# Reading a minibinder's interface with HscB

The target is HscB, a co-chaperone of iron-sulfur protein assembly, from a Deltaproteobacteria bacterium. The site is a mostly helical surface of mixed hydrophobic and polar side chains, met by a 67-residue, two-helix minibinder.

Target sequence: MDLDLLEERYQQLTVELHPDFYANASKRQQQQSELASTVLNRAYNTLRNPVARANDLLPRLAQGAALDERQLPSGFLMEMFGLQESLDELLESGIPEEIAQTRTDLTERHATLISGLALHFAEAEATAPPSTLQTLQTDLNAERYLHRLLERFPV

Starting binder: KRELVLRIAKQPKEEFEEEFDEYSEELGEDDDDDDDDDEVIESIKELVGEALYYLYAQYAAEALGLN

In silico complex, binder last:
């Protein structure tokens, strides 16, 4: 997604829906323009975020089929146990260079996971089987876990 | 893949239009509404509905490997 183009399009629409254009409108028209602005803002915030837009797209591909939001990739949970124990000790130590290095390593792993999602979405077919869609959901579940680990870092 | 992109892009537009219409019904029980009010409300619906369709079509095309 071209974020500069998205920002320009969103800004243009917010001007067209600006409350000043509806200052003399009926109460009903003002309330409807506010609803429309809210929906547009929600779409903008979704589309500007690569993870948010992937989480939005996947259910649309699944056409209402339920996907397991708790399933994790094979071996992922055990790997995360090891990292979480190392992170506890690291943050307790307070050594800035080691904290920064670990944050960088996890950030790169997170980015690699997101790039892999993009490739798997690009391979999707109009009639992708449910197991393929569940694999995509499983990667998004892993992304959420990594995101939470990264939030533990002070900066 | 083009048909899939368009199907996906229609969903956010239709979801908005349904929410918009339901909200309009809740507000518009007053018989004093003018036809001009309905025209303005329809233009708001069309403006944002087409914007959602366009933005999601661009996103879906990119995500699914169409240029």
């Amino acid at each position: 997604m071209d974020l500069d183009l998205l920002e320009e399009r969103y800004q243009q629409l917010t001007v067209e829906l600006h409350p000043d254009f509806y200052a003399n409108a009926s109460k009903r028209q003002q309330q409807q323009s506010e609803l429309a602005s809210t929906v547009l803002n929600r779409a903008y915030n979704t589309l500007r975020n690569p993870v948010a837009r992937a989480n939005d797209l996947l259910p649309r591909l699944a056409q209402g089929a339920a996907l397991d939001e708790r399933q994790l990739p094979s071996g992922f949970l055990m790997e995360m146990f090891g990292l979480q124990e190392s992170l506890d000790e690291l943050l307790e130590s307070g050594i800035p260079e080691e904290i920064a290095q670990t944050r960088t390593d996890l950030t790169e792993r997170h980015a690699t996971l997101i790039s892999g999602l993009a490739l798997h979405f690009a391979e999707a077919e109009a009639t992708a089987p449910p197991s393929t869609l569940q694999t995509l959901q499983t990667d998004l579940n892993a992304e959420r876990y990594l995101h939470r680990l990264l939030e533990r870092f002070p900066v | 893949k083009r048909e899939l992109v368009l199907r996906i892009a229609k969903q956010p537009k239709e979801e908005f239009e349904e929410e918009f219409d339901e909200y309009s019904e809740e507000l518009g029980e007053d018989d004093d509404d003018d036809d001009d009010d309905d025209e303005v409300i329809e233009s708001i619906k069309e403006l944002v509905g087409e914007a959602l369709y366009y933005l999601y079509a661009q996103y879906a095309a990119e995500a699914l490997g169409l240029n």

Every structure here is computed, as is every verdict on whether binding rises, falls or holds; nothing is measured. Mutations are always in the binder. Each mutant is built on and compared with the reference, the best design so far.

## Mutant 1

Q: Q11 hydrogen-bonds to target R60, L47 meets target L13, E16 and L17, and L55 meets target L6 and R9. Is predicted binding weaker or stronger with Q11N+L47F+L55E?

A: Much weaker. E55 pairs with target R9, but the shorter N11 hardly reaches target R60, and F47 loses target L17. The new salt bridge apparently cannot compensate.

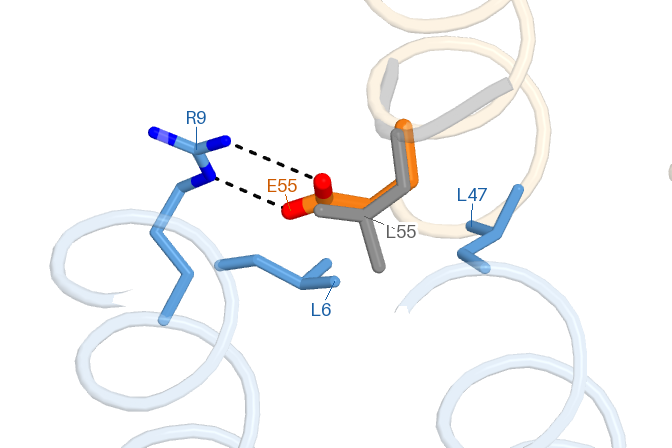
Binder L55E near target L6, R9 and L47, with the old side chain gray, the new one orange and target residues blue. These views use one predicted model apiece and draw its polar contacts as dashes; the text counts only contacts that most of the models share.

## Mutant 2

Q: P12 rests on target R60, G28 grazes target R28, and V40 touches target Q29. Would the model bind better or worse after P12A+G28D+V40I?

A: Better, and this becomes the reference. A12 largely releases target R60, while D28 and I40 keep their predecessors' contacts. Alanine may suit the helix better than proline, though no mutation is isolated.

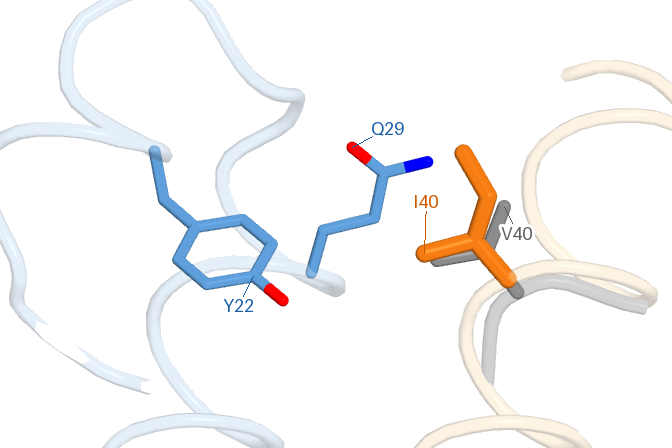
Binder V40I near target Y22 and Q29.

## Mutant 3

Q: I41 contacts target R28, Q29 and Q32. Y56 lies against target L47, D56, L57 and R60, hydrogen-bonding to the charged two. Is I41T+Y56D predicted to bind less well than the reference?

A: Yes, far less well. T41 hydrogen-bonds to both target glutamines, but the new aspartate loses the ring's contacts and faces target D56, which probably repels it.

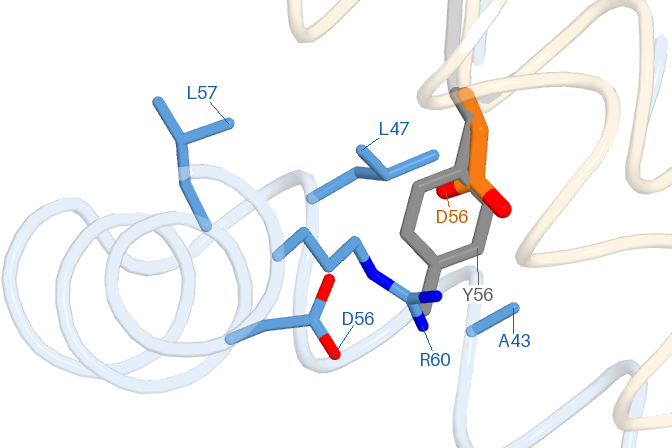
Binder Y56D near target A43, L47, D56, L57 and R60.

## Mutant 4

Q: D28 skims target R28, and Y56 bridges target D56 and R60. Say whether D28S+Y56K raises predicted binding.

A: It doesn't; it lowers it sharply. The binder cannot be placed reliably, so there are no contacts to interpret.

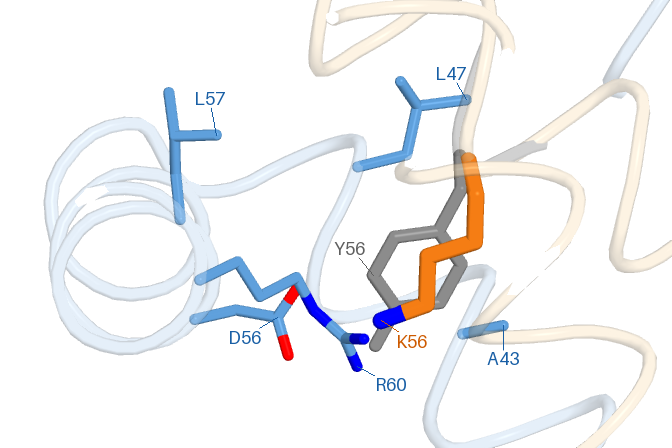
The site of binder Y56K, with target A43, L47, D56, L57 and R60.

## Mutant 5

Q: Y23 covers target Q31, Q32 and L35, and L47 touches target L13. Say we engineer in Y23V+L47R. Predicted gain, loss, or no real change?

A: Gain, giving a new reference. V23 keeps the tyrosine's partners. R47 still touches target L13 and adds a salt bridge to target E16. Arginine's greasy stem and charged tip plausibly suit this mixed patch, though V23 may contribute.

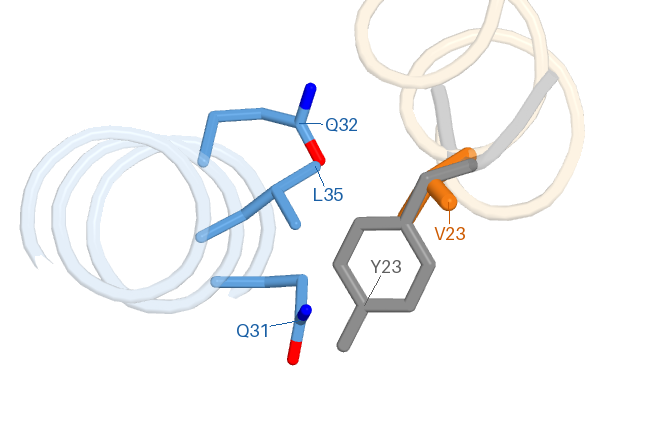
Binder Y23V near target Q31, Q32 and L35.

## Mutant 6

Q: A12 grazes target R60, while S24 hydrogen-bonds to target R28 and touches target Q32. Is predicted binding weaker or stronger with A12P+S24A?

A: Weaker. A24 has no hydroxyl to offer, and P12 presses on target R60. Binder Y56 loses its bond to that arginine, and binder D28 loses the salt bridge it now makes with target R28. Either disturbance could matter.

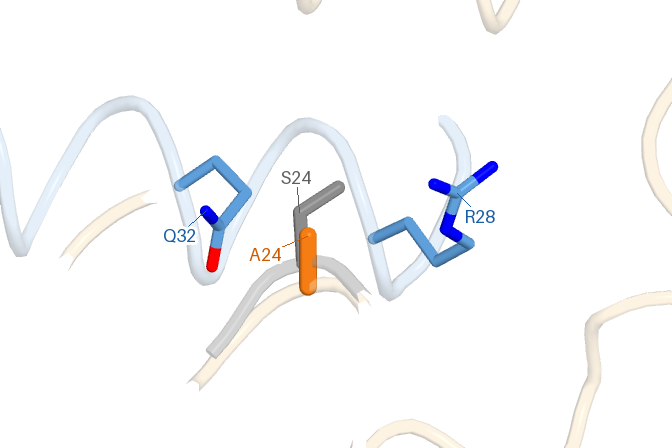
Binder S24A near target R28 and Q32.

## Mutant 7

Q: E19 leans on target L35, and Y56 bonds to target D56 and R60. Would the model bind better or worse after E19R+Y56R?

A: Far worse. R19 scarcely meets target L35. R56 pairs with target D56 but crowds positive target R60. Either charge at position 56 seems to meet a like-charged neighbor.

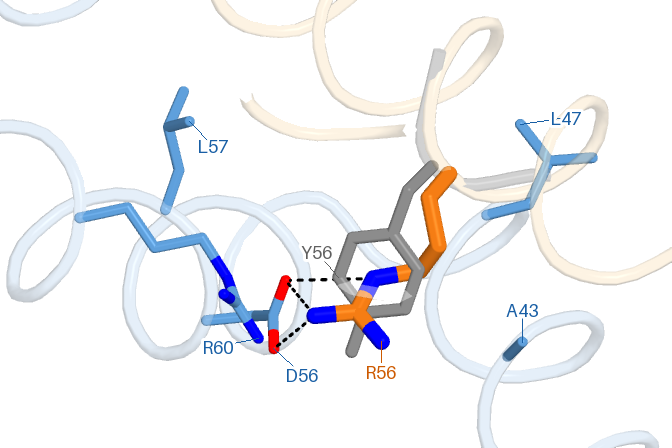
Binder Y56R near target A43, L47, D56, L57 and R60.

## Mutant 8

Q: A12 skims target R60, Y59 nestles among target L3, L47, R48 and R53, and L66 has no lasting partner. Is A12P+Y59F+L66N predicted to bind less well than the reference?

A: Yes, less well. F59 keeps its partners and N66 has none. P12 again meets target R60 while binder Y56 loses its bond there, making proline the likeliest cause.

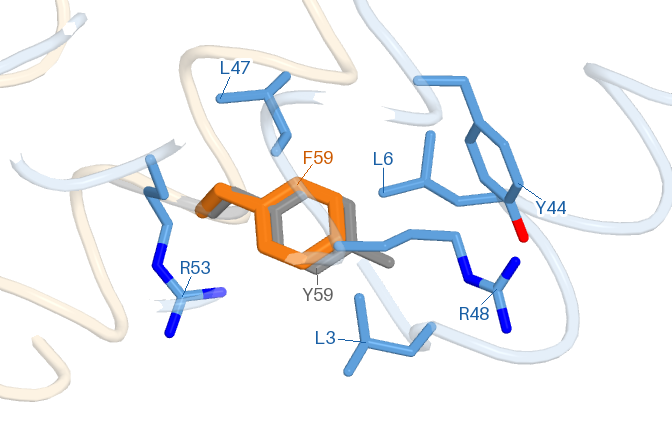
Binder Y59F near target L3, L6, Y44, L47, R48 and R53.

## Mutant 9

Q: I8 touches target R60, and D28 pairs with target R28. Say whether I8Y+D28Q raises predicted binding.

A: It doesn't; it lowers it. Neutral Q28 forfeits the salt bridge. Y8 reaches target L57 and R60 and hydrogen-bonds to target D56, while binder Y56 loses that bond, suggesting the tyrosines compete.

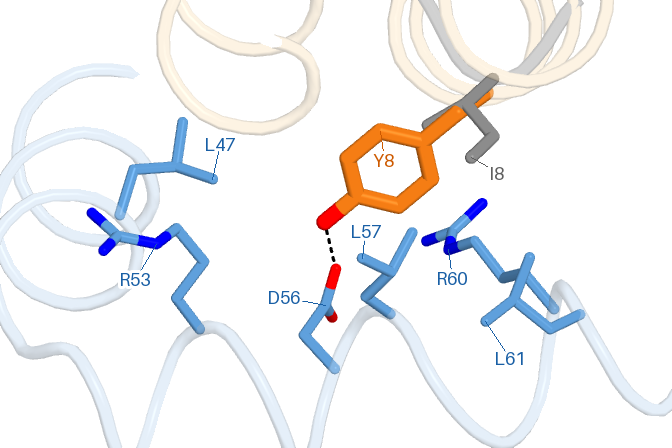
Binder I8Y near target L47, R53, D56, L57, R60 and L61.

## Mutant 10

Q: I8 rests on target R60, and A51 brushes target L13 and L40. Say we introduce I8L+A51G. Predicted gain, loss, or no real change?

A: No real change, so the reference stays. L8 adds target L61, and G51 gives up little. Binder Q11's hydrogen bond to target R60 disappears, so it seems dispensable here.

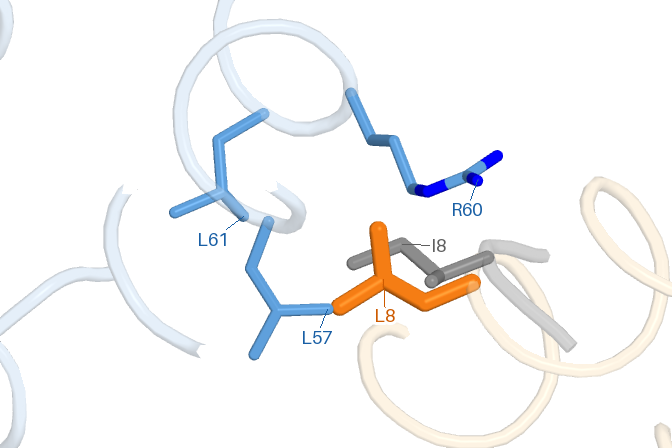
Binder I8L near target L57, R60 and L61.

## Mutant 11

Q: V23 meets target Q31, Q32 and L35, I40 meets target Q29, and Y59 meets target L3, L47, R48 and R53. Is predicted binding weaker or stronger with V23L+I40V+Y59F?

A: Neither. All three keep their partners, suggesting that the hydroxyl at 59 is unnecessary.

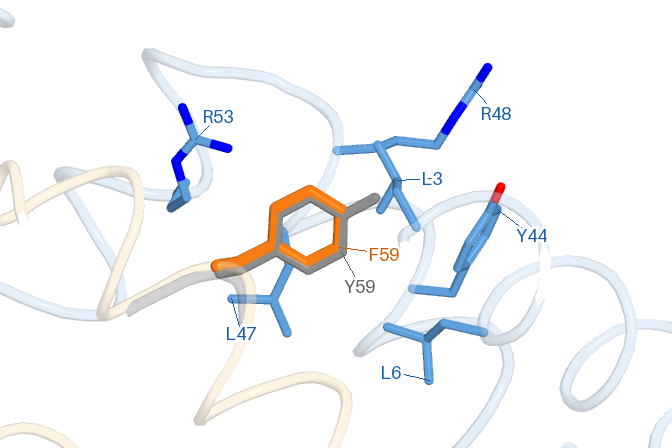
Binder Y59F near target L3, L6, Y44, L47, R48 and R53.

## Mutant 12

Q: R7 hydrogen-bonds to target Q63, and G65 grazes target A122. Would the model bind better or worse after R7L+G65V?

A: Worse. L7 cannot make that bond, and V65 gains nothing. Binder K1 and A63 lose bonds to the backbone of target A124 and A122, respectively, so this end may loosen.

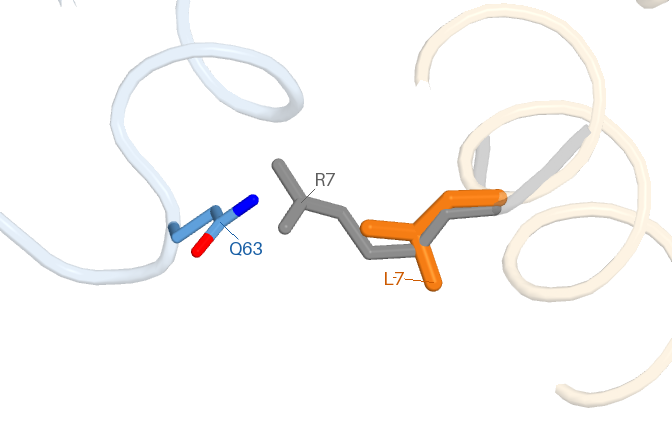
Binder R7L near target Q63.

## Mutant 13

Q: I40 touches target Q29, L55 touches target L6 and Y44, and Y59 sits by target L3, L47, R48 and R53. Is I40V+L55I+Y59F predicted to bind less well than the reference?

A: No, about as well. All keep their partners, and F59 adds target L6 and Y44. Similar hydrophobic shapes appear interchangeable here.

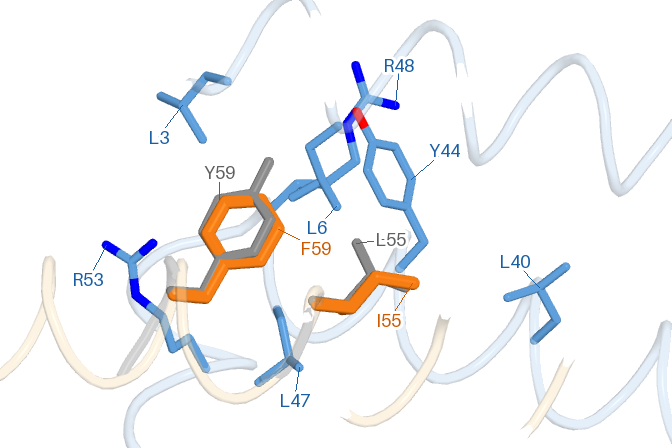
Binder Y59F and L55I near target L3, L6, L40, Y44, L47, R48 and R53.

## Mutant 14

Q: Q11 hydrogen-bonds to target R60, which A12 only skims. Say whether Q11E+A12L raises predicted binding.

A: It doesn't; it lowers it greatly. E11 finds no stable partner despite its complementary charge. L12 contacts target R60, and binder Y56 loses target D56. Bulk at 12 may upset this network.

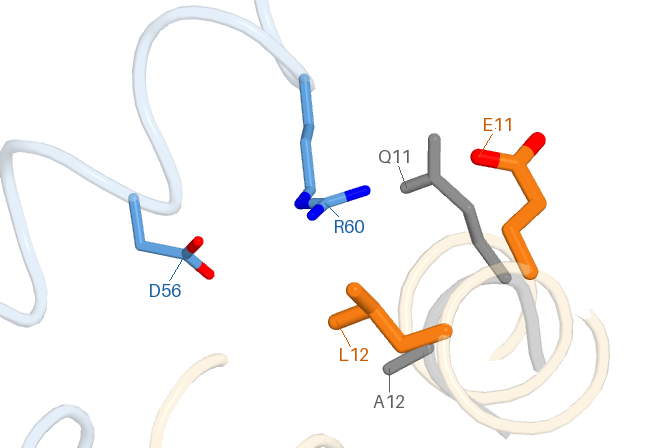
Binder A12L and Q11E near target D56 and R60.

## Mutant 15

Q: K1 hydrogen-bonds to the backbone of target A122 and A124, and E15 pairs with target R60. Say we make K1Y+E15L. Predicted gain, loss, or no real change?

A: A large loss. Y1 merely lies against target A124 and E125, and L15 has no regular contact. Removing both polar anchors probably explains it.

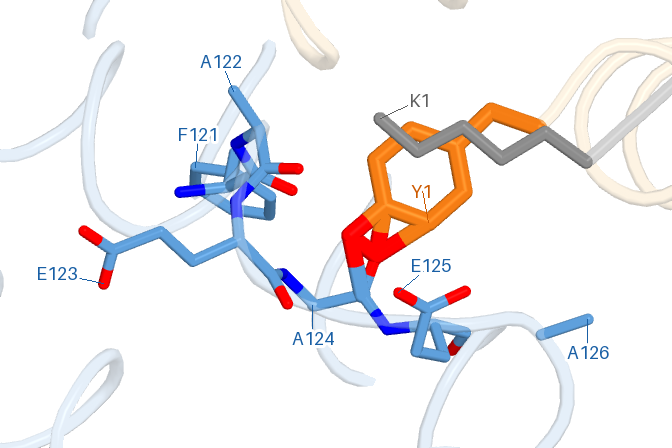
Binder K1Y near target F121 through A126.

## Mutant 16

Q: D28 pairs with target R28, I41 fits against target R28, Q29 and Q32, and Y56 spans target L47, D56, L57 and R60. Is predicted binding weaker or stronger with D28E+I41W+Y56Q?

A: Much weaker. E28 loses the salt bridge, W41 trades target R28 for target Y22 and S33, and Q56 keeps only a hydrogen bond to target D56. That bond seems a poor substitute for the ring.

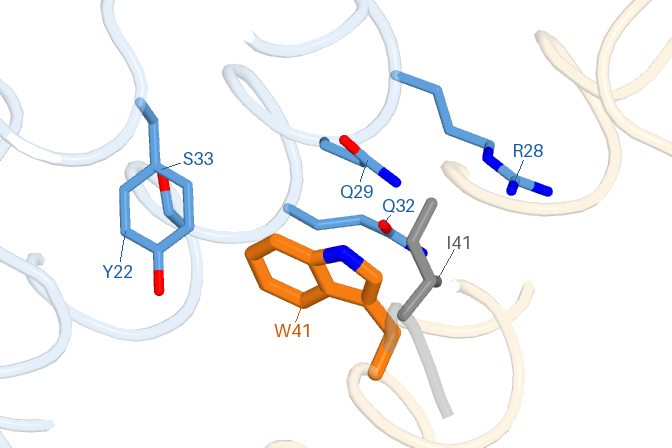
Binder I41W near target Y22, R28, Q29, Q32 and S33.

## Mutant 17

Q: E15 pairs with target R60, F20 contacts target Q32, and D37 bonds to target S26, R28 and Q29. Would the model bind better or worse after E15D+F20V+D37E?

A: Far worse. D15 and V20 keep their partners, but E37 loses the salt bridge to target R28. Side-chain length may matter, though the contacts hardly explain so large a drop.

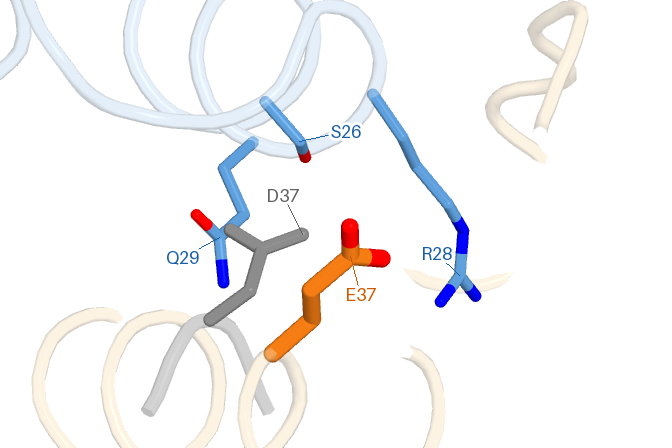
Binder D37E near target S26, R28 and Q29.

## Mutant 18

Q: A12 brushes target R60, and I44 sits against target L17, Y22 and S33. Is A12L+I44M predicted to bind less well than the reference?

A: Yes, less well, although M44 adds target Q32 and A36. L12 meets target R60, and binder Q11 loses its bond there. Crowding at 12 is again a plausible cause.

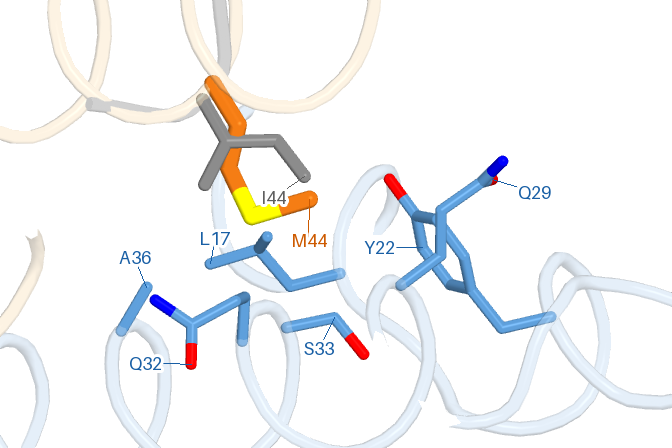
Binder I44M near target L17, Y22, Q29, Q32, S33 and A36.

## Mutant 19

Q: R47 touches target L13 and pairs with target E16, while Y54 grazes target L6. Say whether R47K+Y54W raises predicted binding.

A: It doesn't; predicted binding is flat. K47 keeps both interactions, so either long cation seems to serve. W54 reaches target M1 without evident benefit.

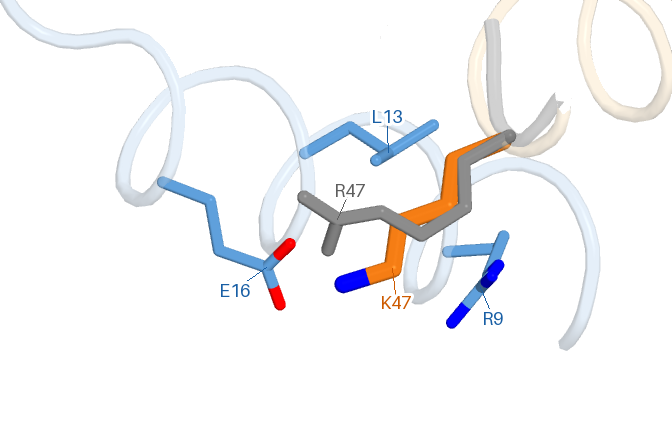
Binder R47K near target R9, L13 and E16.

## What this target wants

The best design is mutant 5, which carries P12A+Y23V+G28D+V40I+L47R and is predicted to bind far better than the start.

Final binder: KRELVLRIAKQAKEEFEEEFDEVSEELDEDDDDDDDDDEIIESIKERVGEALYYLYAQYAAEALGLN

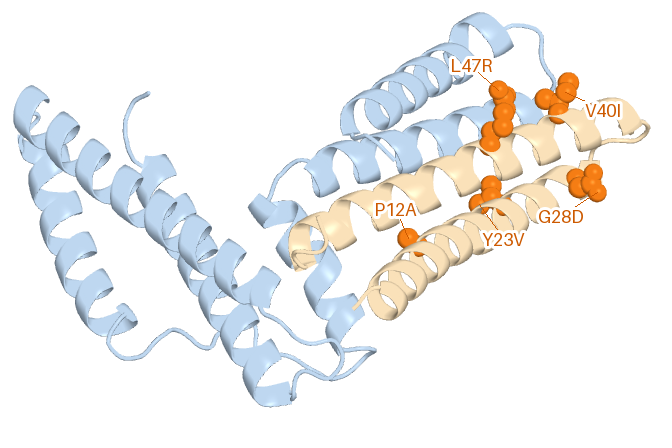
The final complex, with the target pale blue, the binder pale orange and side chains changed from the start as orange spheres.

Because mutations always come in groups, lessons about single positions are inferences. The predictions favor tyrosine at binder position 56, whose ring covers target L47 and L57 and whose hydroxyl can bond to target D56 and R60. Every mutant with a charged or amide residue there fares far worse. Nearby, they favor an acid at 15 and a small residue at 12, not proline or leucine.

Around target R28, the predictions favor binder D28 and D37, with S24 as a hydrogen-bond partner; even glutamate loses the salt bridges. They also favor arginine or lysine at 47, facing target E16, and keeping binder K1 and R7 for their hydrogen bonds.

Binder F16, I41, I44, L55 and Y59 supply hydrophobic contact, and similar side chains are tolerated at 8, 23, 40, 55 and 59. The predictions argue against burying charge among these contacts or adding bulk that displaces an existing polar bond.